Q: The target is the UPF0212 protein ENP88_05795 from Archaeoglobi: MPDYIVAVQVGWIVKKVKSVEDAIRIAIAEAGKKLSPDLSFVRINVGTLDCPKCGSTFKSAFLVSKTALVGLVLEMKVFNAQSKEHAERIAKREIGKRMPNIAIEVLDVKEI

The starting antibody Fv, numbered sequentially along each chain, is: VH: EVQLVESGGGLVKPGGSLKLSCTASGFLVLAHDISWVRQTPEKRLEWVAFISAGLGDTYYPDTVKGRFTISRDNAENTLYLQMSSLKSEDTAIYYCARRGIFFLSYWGLGTTLTVSS VL: DIQMTQSPSSLSASLGGRVTITCKASQDIISYLAWYQHKPGKGPRLLIHYAKHLAPGIPSRFSGSGSGRDYSFSISNLEPEDVATYYCLQDYKGYSFGAGTKLELK

Predicted starting complex, target first:
Amino acid sequence: MPDYIVAVQVGWIVKKVKSVEDAIRIAIAEAGKKLSPDLSFVRINVGTLDCPKCGSTFKSAFLVSKTALVGLVLEMKVFNAQSKEHAERIAKREIGKRMPNIAIEVLDVKEI
Amino acid sequence: EVQLVESGGGLVKPGGSLKLSCTASGFLVLAHDISWVRQTPEKRLEWVAFISAGLGDTYYPDTVKGRFTISRDNAENTLYLQMSSLKSEDTAIYYCARRGIFFLSYWGLGTTLTVSS
Amino acid sequence: DIQMTQSPSSLSASLGGRVTITCKASQDIISYLAWYQHKPGKGPRLLIHYAKHLAPGIPSRFSGSGSGRDYSFSISNLEPEDVATYYCLQDYKGYSFGAGTKLELK
Repeated sequence: MPDYIVAVQVGWIVKKVKSVEDAIRIAIAEAGKKLSPDLSFVRINVGTLDCPKCGSTFKSAFLVSKTALVGLVLEMKVFNAQSKEHAERIAKREIGKRMPNIAIEVLDVKEI
Repeated sequence: EVQLVESGGGLVKPGGSLKLSCTASGFLVLAHDISWVRQTPEKRLEWVAFISAGLGDTYYPDTVKGRFTISRDNAENTLYLQMSSLKSEDTAIYYCARRGIFFLSYWGLGTTLTVSS
Repeated sequence: DIQMTQSPSSLSASLGGRVTITCKASQDIISYLAWYQHKPGKGPRLLIHYAKHLAPGIPSRFSGSGSGRDYSFSISNLEPEDVATYYCLQDYKGYSFGAGTKLELK
């Protein structure tokens, strides 16, 4: 059975921050902590929150009243999945276990 | 639209210093892993500097460690490569490249450094 | 450090033909391998990612295969615009490029 790379997007809430830069650094650190130790191999990237269908300006985070929403993209290797759809379900389940109450959207799946 | 524009290349004598710039548009430089990669006159591509999204951790290969420093200015949305103790082997076209979801996906057109007496 | 051994260093082929370029990694890179096209005056262009997947907008006459340590890249139906230098890149641990393959048309 083949291996897959699954890319998922999550919206990360950071409270009590004064800048977009701080919010992004905190989001990456907090997400990494939630994935550790079992999913420490998952790569964490900053994604966009803008509407991709209209091709509008990239935004990685929104800051309102010292609360920020940061777009993160998680890249997870899934071993020995039966299909792309199975790899997607595994990734959403395993990430979701570590990030309860966070909506997870699959962006892409590649067989490797 | 993602764009990266390198500048600041030129002619420098051995032992000299030079600072390259990479101005980004269409994304925040603090939000992505970004690298400097050079192409030598022999047409080899060599990674020379990396800065991580958010935290800004930096990494270098041994060939340039201690001589090159990558940095970023988030307000100007610009990366820099400060190069010192330059050697003739550093003669190359220098590119900045942004990691996409899966690999280095966005590259500039490059800026040329020549180190010659 | 992961070393990438790319061969051949140069190729000459006819329009409409097919060429194959290989890269061998010094250790298993688990398909963390990309192929790039580079032309003078331009930045490198990503063609193939994860060993075998076309990047967006890349024609299907470009292809990749392989796993483990051994990877191949092919161009079919060669066109004049394919004159370039081609590189593999591993990003499993750090970044390592192959030495490049210069493609010319006869």

A: All structures and binding outcomes here are computed predictions, not experimental measurements.

Q: What does heavy-chain A53W + light-chain H53Y do?

A: It is predicted to weaken binding. In the parent, heavy-chain A53 grazes target I28, while light-chain H53 rests against target K110 and hydrogen-bonds to the E111 backbone. The variant cannot be placed reliably, so crowding by the larger rings is only a possibility.

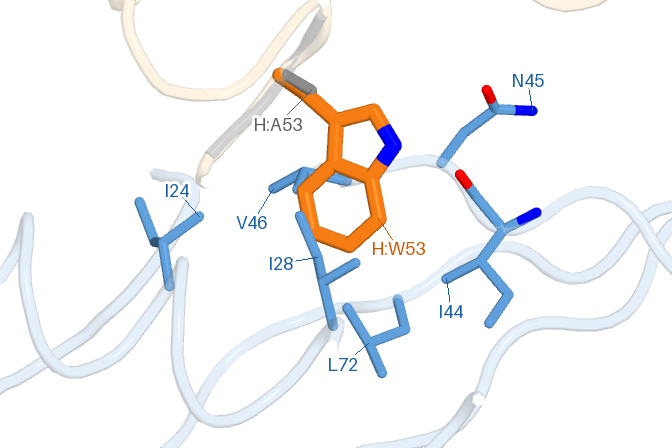
Heavy-chain A53W overlaid on the parent's pose, with the old side chain gray, the new one orange, and target residues including I24, I28 and V46 blue. These views use one predicted model apiece and draw its polar contacts as dashes; a bond that most other predictions lack is treated as absent in the text.

Q: And heavy-chain F102Y + light-chain Y50D?

A: The calculation disfavors it. Heavy-chain F102 lies against target I5 and K110; light-chain Y50 covers target I5 and I112 and hydrogen-bonds to E75. The new contacts are uncertain, but added polarity may suit this partly hydrophobic patch poorly.

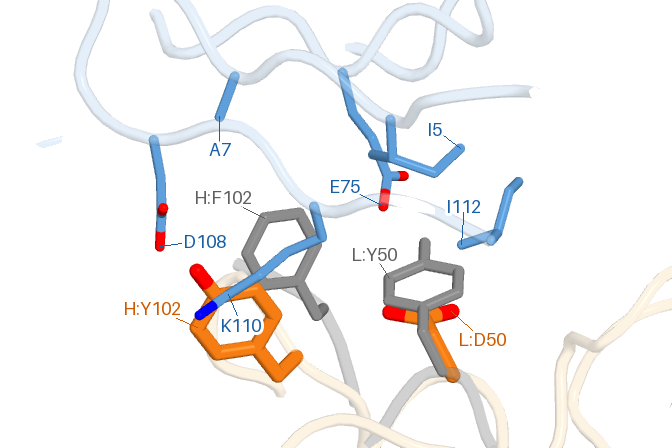
Heavy-chain F102Y + light-chain Y50D on the parent's pose, near target I5, E75, K110 and I112.

Q: What about heavy-chain G26D + I101Q?

A: This is a predicted loss. G26 only brushes target F58, and I101 lightly touches target A7, N45, E75 and L107. Both swaps add polarity, but without a dependable structure, these faint contacts do not explain the result.

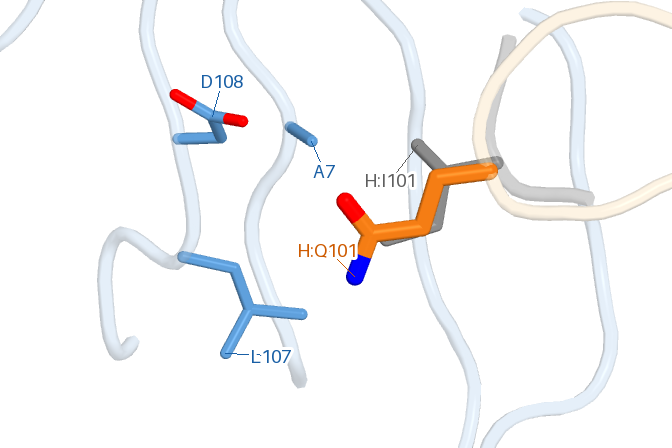
Heavy-chain I101Q on the parent's pose, beside target A7, L107 and D108.

Q: How does heavy-chain G54R fare alone?

A: It is predicted to be damaging. G54 just reaches R25 and I28 on a target helix. The variant's placement is unresolved; arginine may be too bulky here, or be repelled by R25.

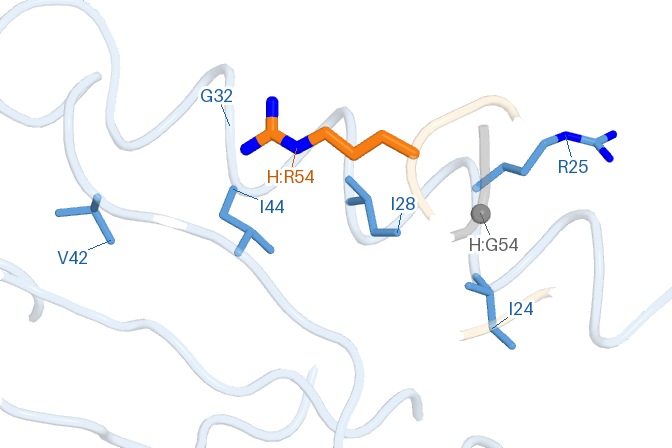
Heavy-chain G54R on the parent's pose, near target I24, R25 and I28.

Q: What happens with heavy-chain L55R + F102L?

A: Predicted binding weakens. L55 has no consistent partner, whereas F102 meets target I5 and K110. Losing that ring could cost packing, although no trustworthy complex emerges and either swap could be responsible.

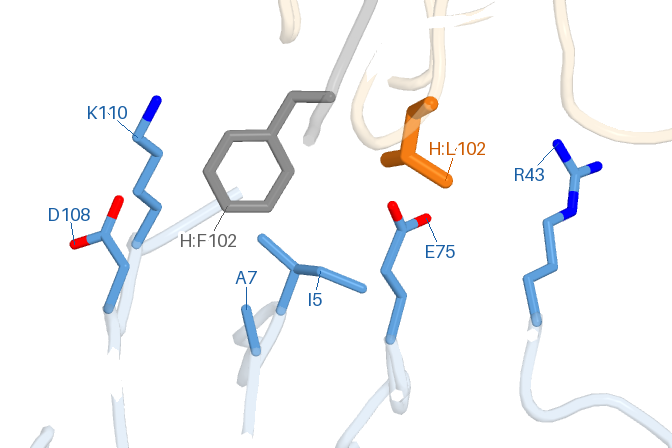
Heavy-chain F102L with target I5, A7, E75 and K110.

Q: And heavy-chain G54A + light-chain H53N?

A: The pair is predicted to be deleterious, and its geometry is uncertain. Light-chain asparagine may not reproduce histidine's contacts with target K110 and E111. Alternatively, heavy-chain position 54 may need glycine's small size or flexibility, which would also fit G54R.

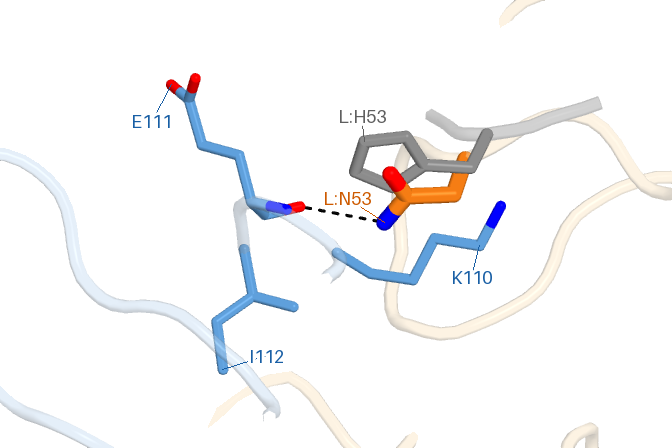
Light-chain H53N with target K110, E111 and I112.

Q: What does heavy-chain L30I + light-chain Y50F do?

A: It is predicted to strengthen binding and becomes the parent. Heavy-chain I30 keeps leucine's contacts with target E21 and I24. Light-chain F50 gives up the hydrogen bond to target E75, retains I5 and I112, and adds packing against K110. The ring seems more important than its hydroxyl, though neither swap can be credited separately.

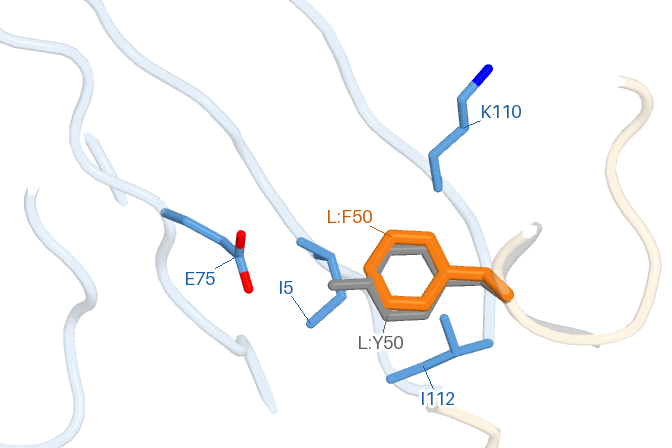
Light-chain Y50F with target I5, E75, K110 and I112.

Q: What about heavy-chain A31G + light-chain S31G?

A: This is a predicted gain, and both swaps carry forward. Where heavy-chain A31 leaned on target V46, glycine forms a backbone-to-backbone hydrogen bond with it. Heavy-chain L28 now meets target I24, and heavy-chain I30 reaches target R25. Light-chain position 31 loses its contact with target I112. Removing the methyl group may let the heavy-chain loop settle closer, but that swap is not isolated.

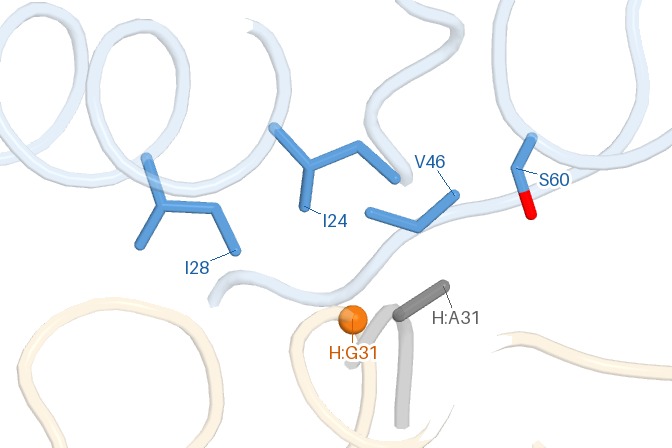
Heavy-chain A31G with target I24, I28 and V46.

Q: How does heavy-chain G31Y + I101K compare?

A: It brings a large predicted loss, with no reliable binding arrangement. Tyrosine might obstruct the backbone bond between G31 and target V46, while lysine puts a charge where I101 skims target A7 and E75.

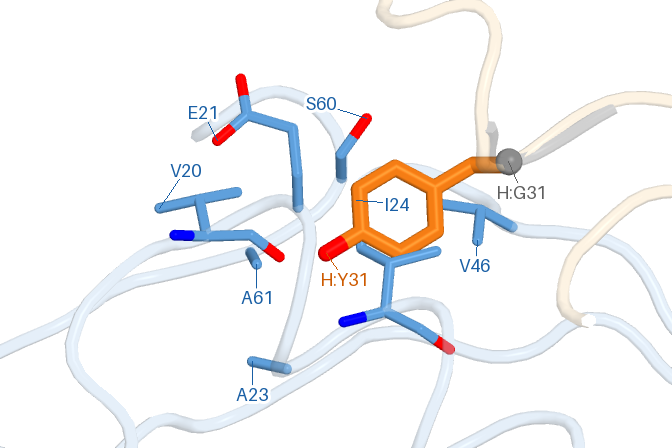
Heavy-chain G31Y on the parent's pose, near target E21, I24 and V46.

Q: And heavy-chain D33R?

A: The calculation strongly disfavors it. D33 hydrogen-bonds through its backbone to target N45, which alone does not explain a side-chain preference. Arginine's position is unclear, but reversing the charge near target R43 plausibly creates repulsion.

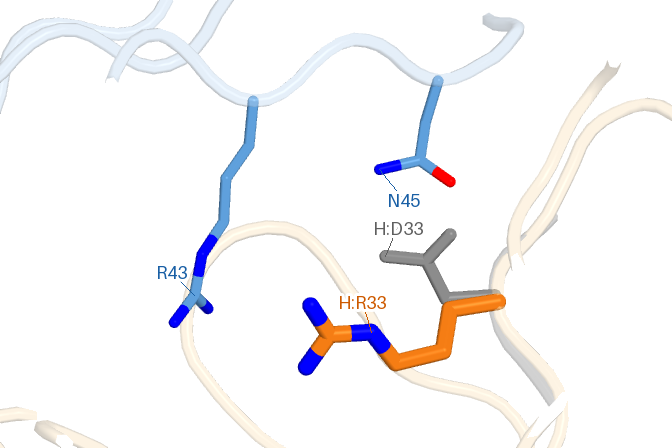
Heavy-chain D33R on the parent's pose, beside target R43 and N45.

Q: What happens with heavy-chain I30L + H32Y?

A: It is predicted to be very damaging. Restored leucine keeps target E21 and I24 but loses R25, and heavy-chain L28 comes away from target I24. Y32 sits against target V46, where histidine only grazed N45 and V46. The loop may hold the helix less well, through either swap.

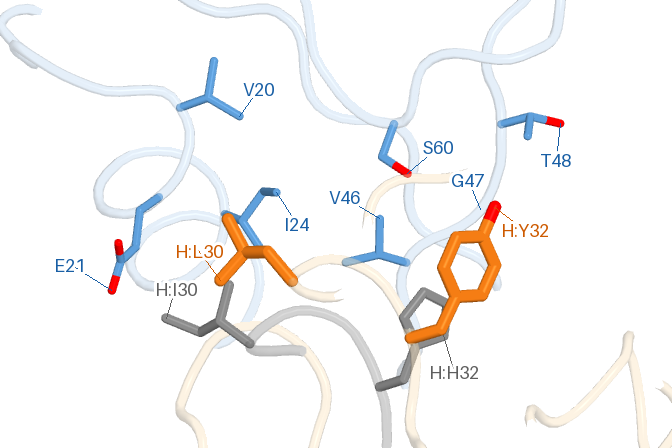
Heavy-chain I30L + H32Y with target E21, I24 and V46.

Q: What about heavy-chain G31L + R99W?

A: Predicted binding weakens sharply. In the parent, G31 bonds to the target V46 backbone, and R99 forms a salt bridge with target E75 despite lying against the like-charged R43. No convincing complex is modelled, but tryptophan cannot keep that bridge, and leucine may crowd the backbone contact.

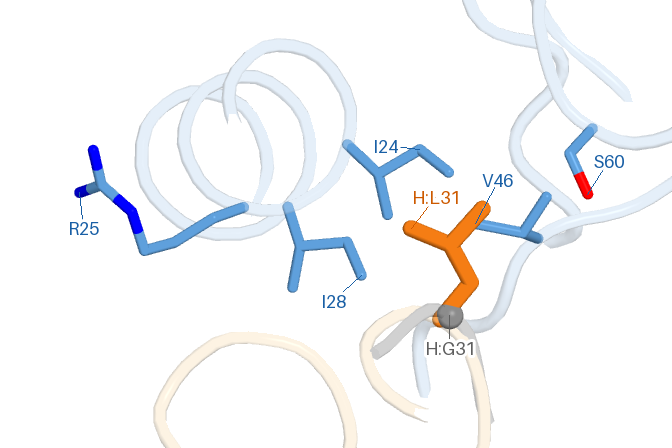
Heavy-chain G31L on the parent's pose, near target I24, I28 and V46.

Q: And heavy-chain H32Y + R99Y?

A: This is predicted to be highly deleterious. Y32 rests on target V46 and bonds to its backbone. Y99 contacts target R43 and trades the E75 salt bridge for a hydrogen bond. Heavy-chain D33 gains a salt bridge with target R43, while light-chain Y32 loses target I5. These plausible contacts do not readily explain so large a loss. The missing E75 bridge may matter, as may H32Y, which also appears in the disfavored pairing with I30L.

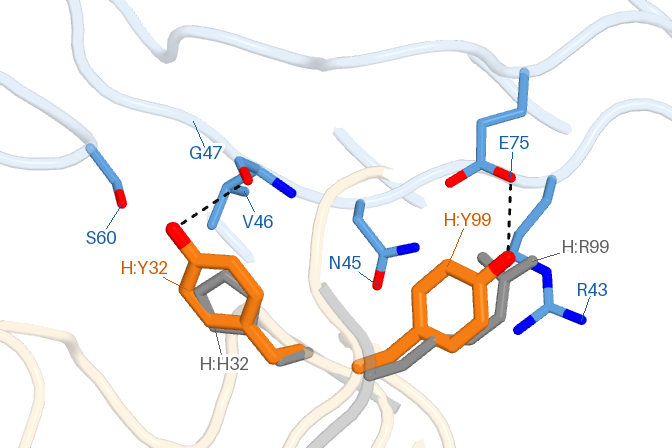
Heavy-chain H32Y + R99Y with target R43, V46 and E75.

Q: How does heavy-chain F102L + light-chain K52N fare?

A: It is a large predicted loss. The parent's heavy-chain F102 spans target I5, A7, E75, D108 and K110, and light-chain K52 pairs with target E111. The variant's contacts are undetermined, but leucine offers less surface and asparagine lacks the charge for a salt bridge.

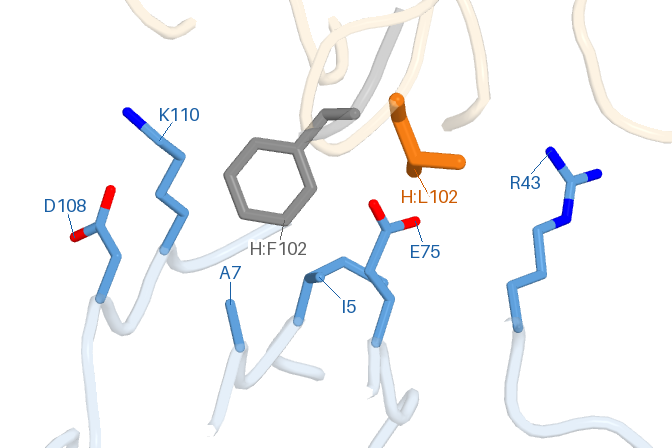
Heavy-chain F102L with target I5, A7, E75, D108 and K110.

Q: What does light-chain I30Y do?

A: It is predicted to be neutral, and the parent stays unchanged. Isoleucine lies against target K77, whereas tyrosine only brushes K77 and I112, suggesting that close packing here contributes little.

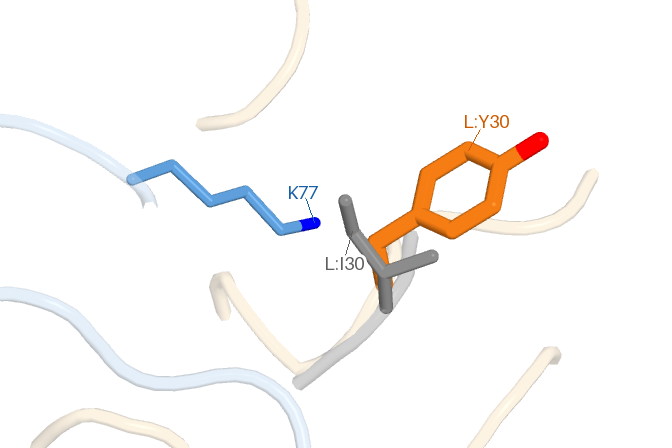
Light-chain I30Y beside target K77.

Q: And heavy-chain Y106R?

A: It is predicted to be highly beneficial and is kept. Tyrosine has no stable target contact, but arginine forms a salt bridge with target D50 and a hydrogen bond to T57. Elsewhere, the heavy-chain G26 backbone bonds to target T48, heavy-chain H32 bonds to the target V46 backbone, and heavy-chain L28 meets target E21. The long, positive side chain appears to supply an anchor that also helps seat the neighboring loop.

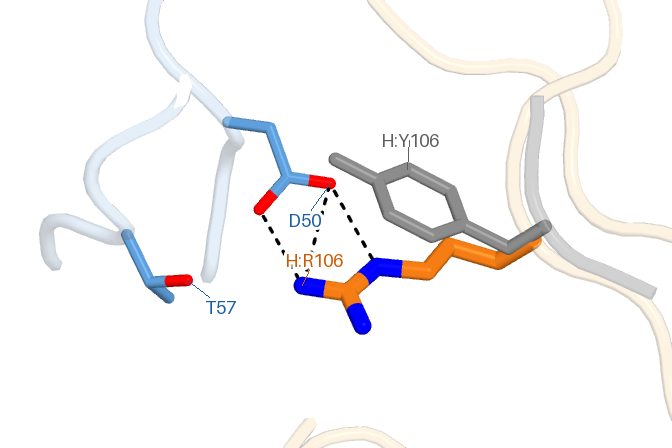
Heavy-chain Y106R with target D50 and T57.

Q: Which design is best overall?

A: The one combining heavy-chain L30I + A31G + Y106R with light-chain S31G + Y50F. It is strongly favored over the start, with a confidently modelled interface: VH: EVQLVESGGGLVKPGGSLKLSCTASGFLVIGHDISWVRQTPEKRLEWVAFISAGLGDTYYPDTVKGRFTISRDNAENTLYLQMSSLKSEDTAIYYCARRGIFFLSRWGLGTTLTVSS VL: DIQMTQSPSSLSASLGGRVTITCKASQDIIGYLAWYQHKPGKGPRLLIHFAKHLAPGIPSRFSGSGSGRDYSFSISNLEPEDVATYYCLQDYKGYSFGAGTKLELK

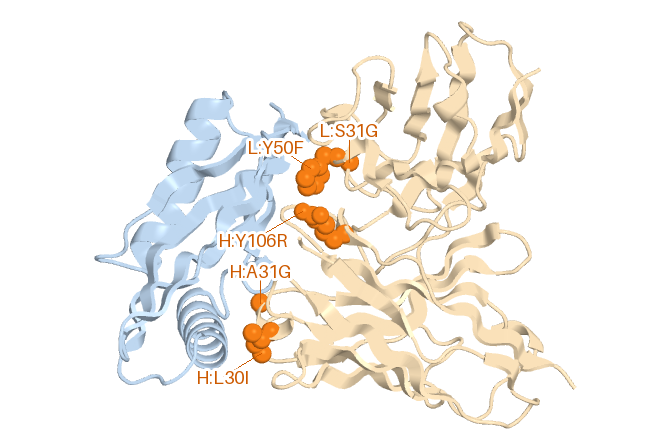
The whole final complex, with the target pale blue, the binder pale orange, and side chains that differ from the start as orange spheres.

Q: What does this target want from a binder?

A: The predictions favor complementary charges, most clearly heavy-chain R106 against target D50, which heavy-chain R98 also engages. Heavy-chain R99 pairs with target E75, light-chain K52 with target E111, and light-chain D91 with target R43.

They also favor nonpolar rings at heavy-chain F102 and light-chain F50 over the target strands around I5 and K110, with light-chain H53 bonding to the target E111 backbone. In the first heavy-chain binding loop, aliphatic L28 and I30 meet the target helix, while tiny G31 and hydrogen-bonding H32 engage the target backbone at V46.

The clearest swaps to avoid are arginines at heavy-chain 33 and 54, each disfavored alone. Paired swaps argue less directly against bulk at heavy-chain 31, tyrosine at 32, aromatics at 99, polar residues at 101, and replacing heavy-chain F102 or light-chain H53.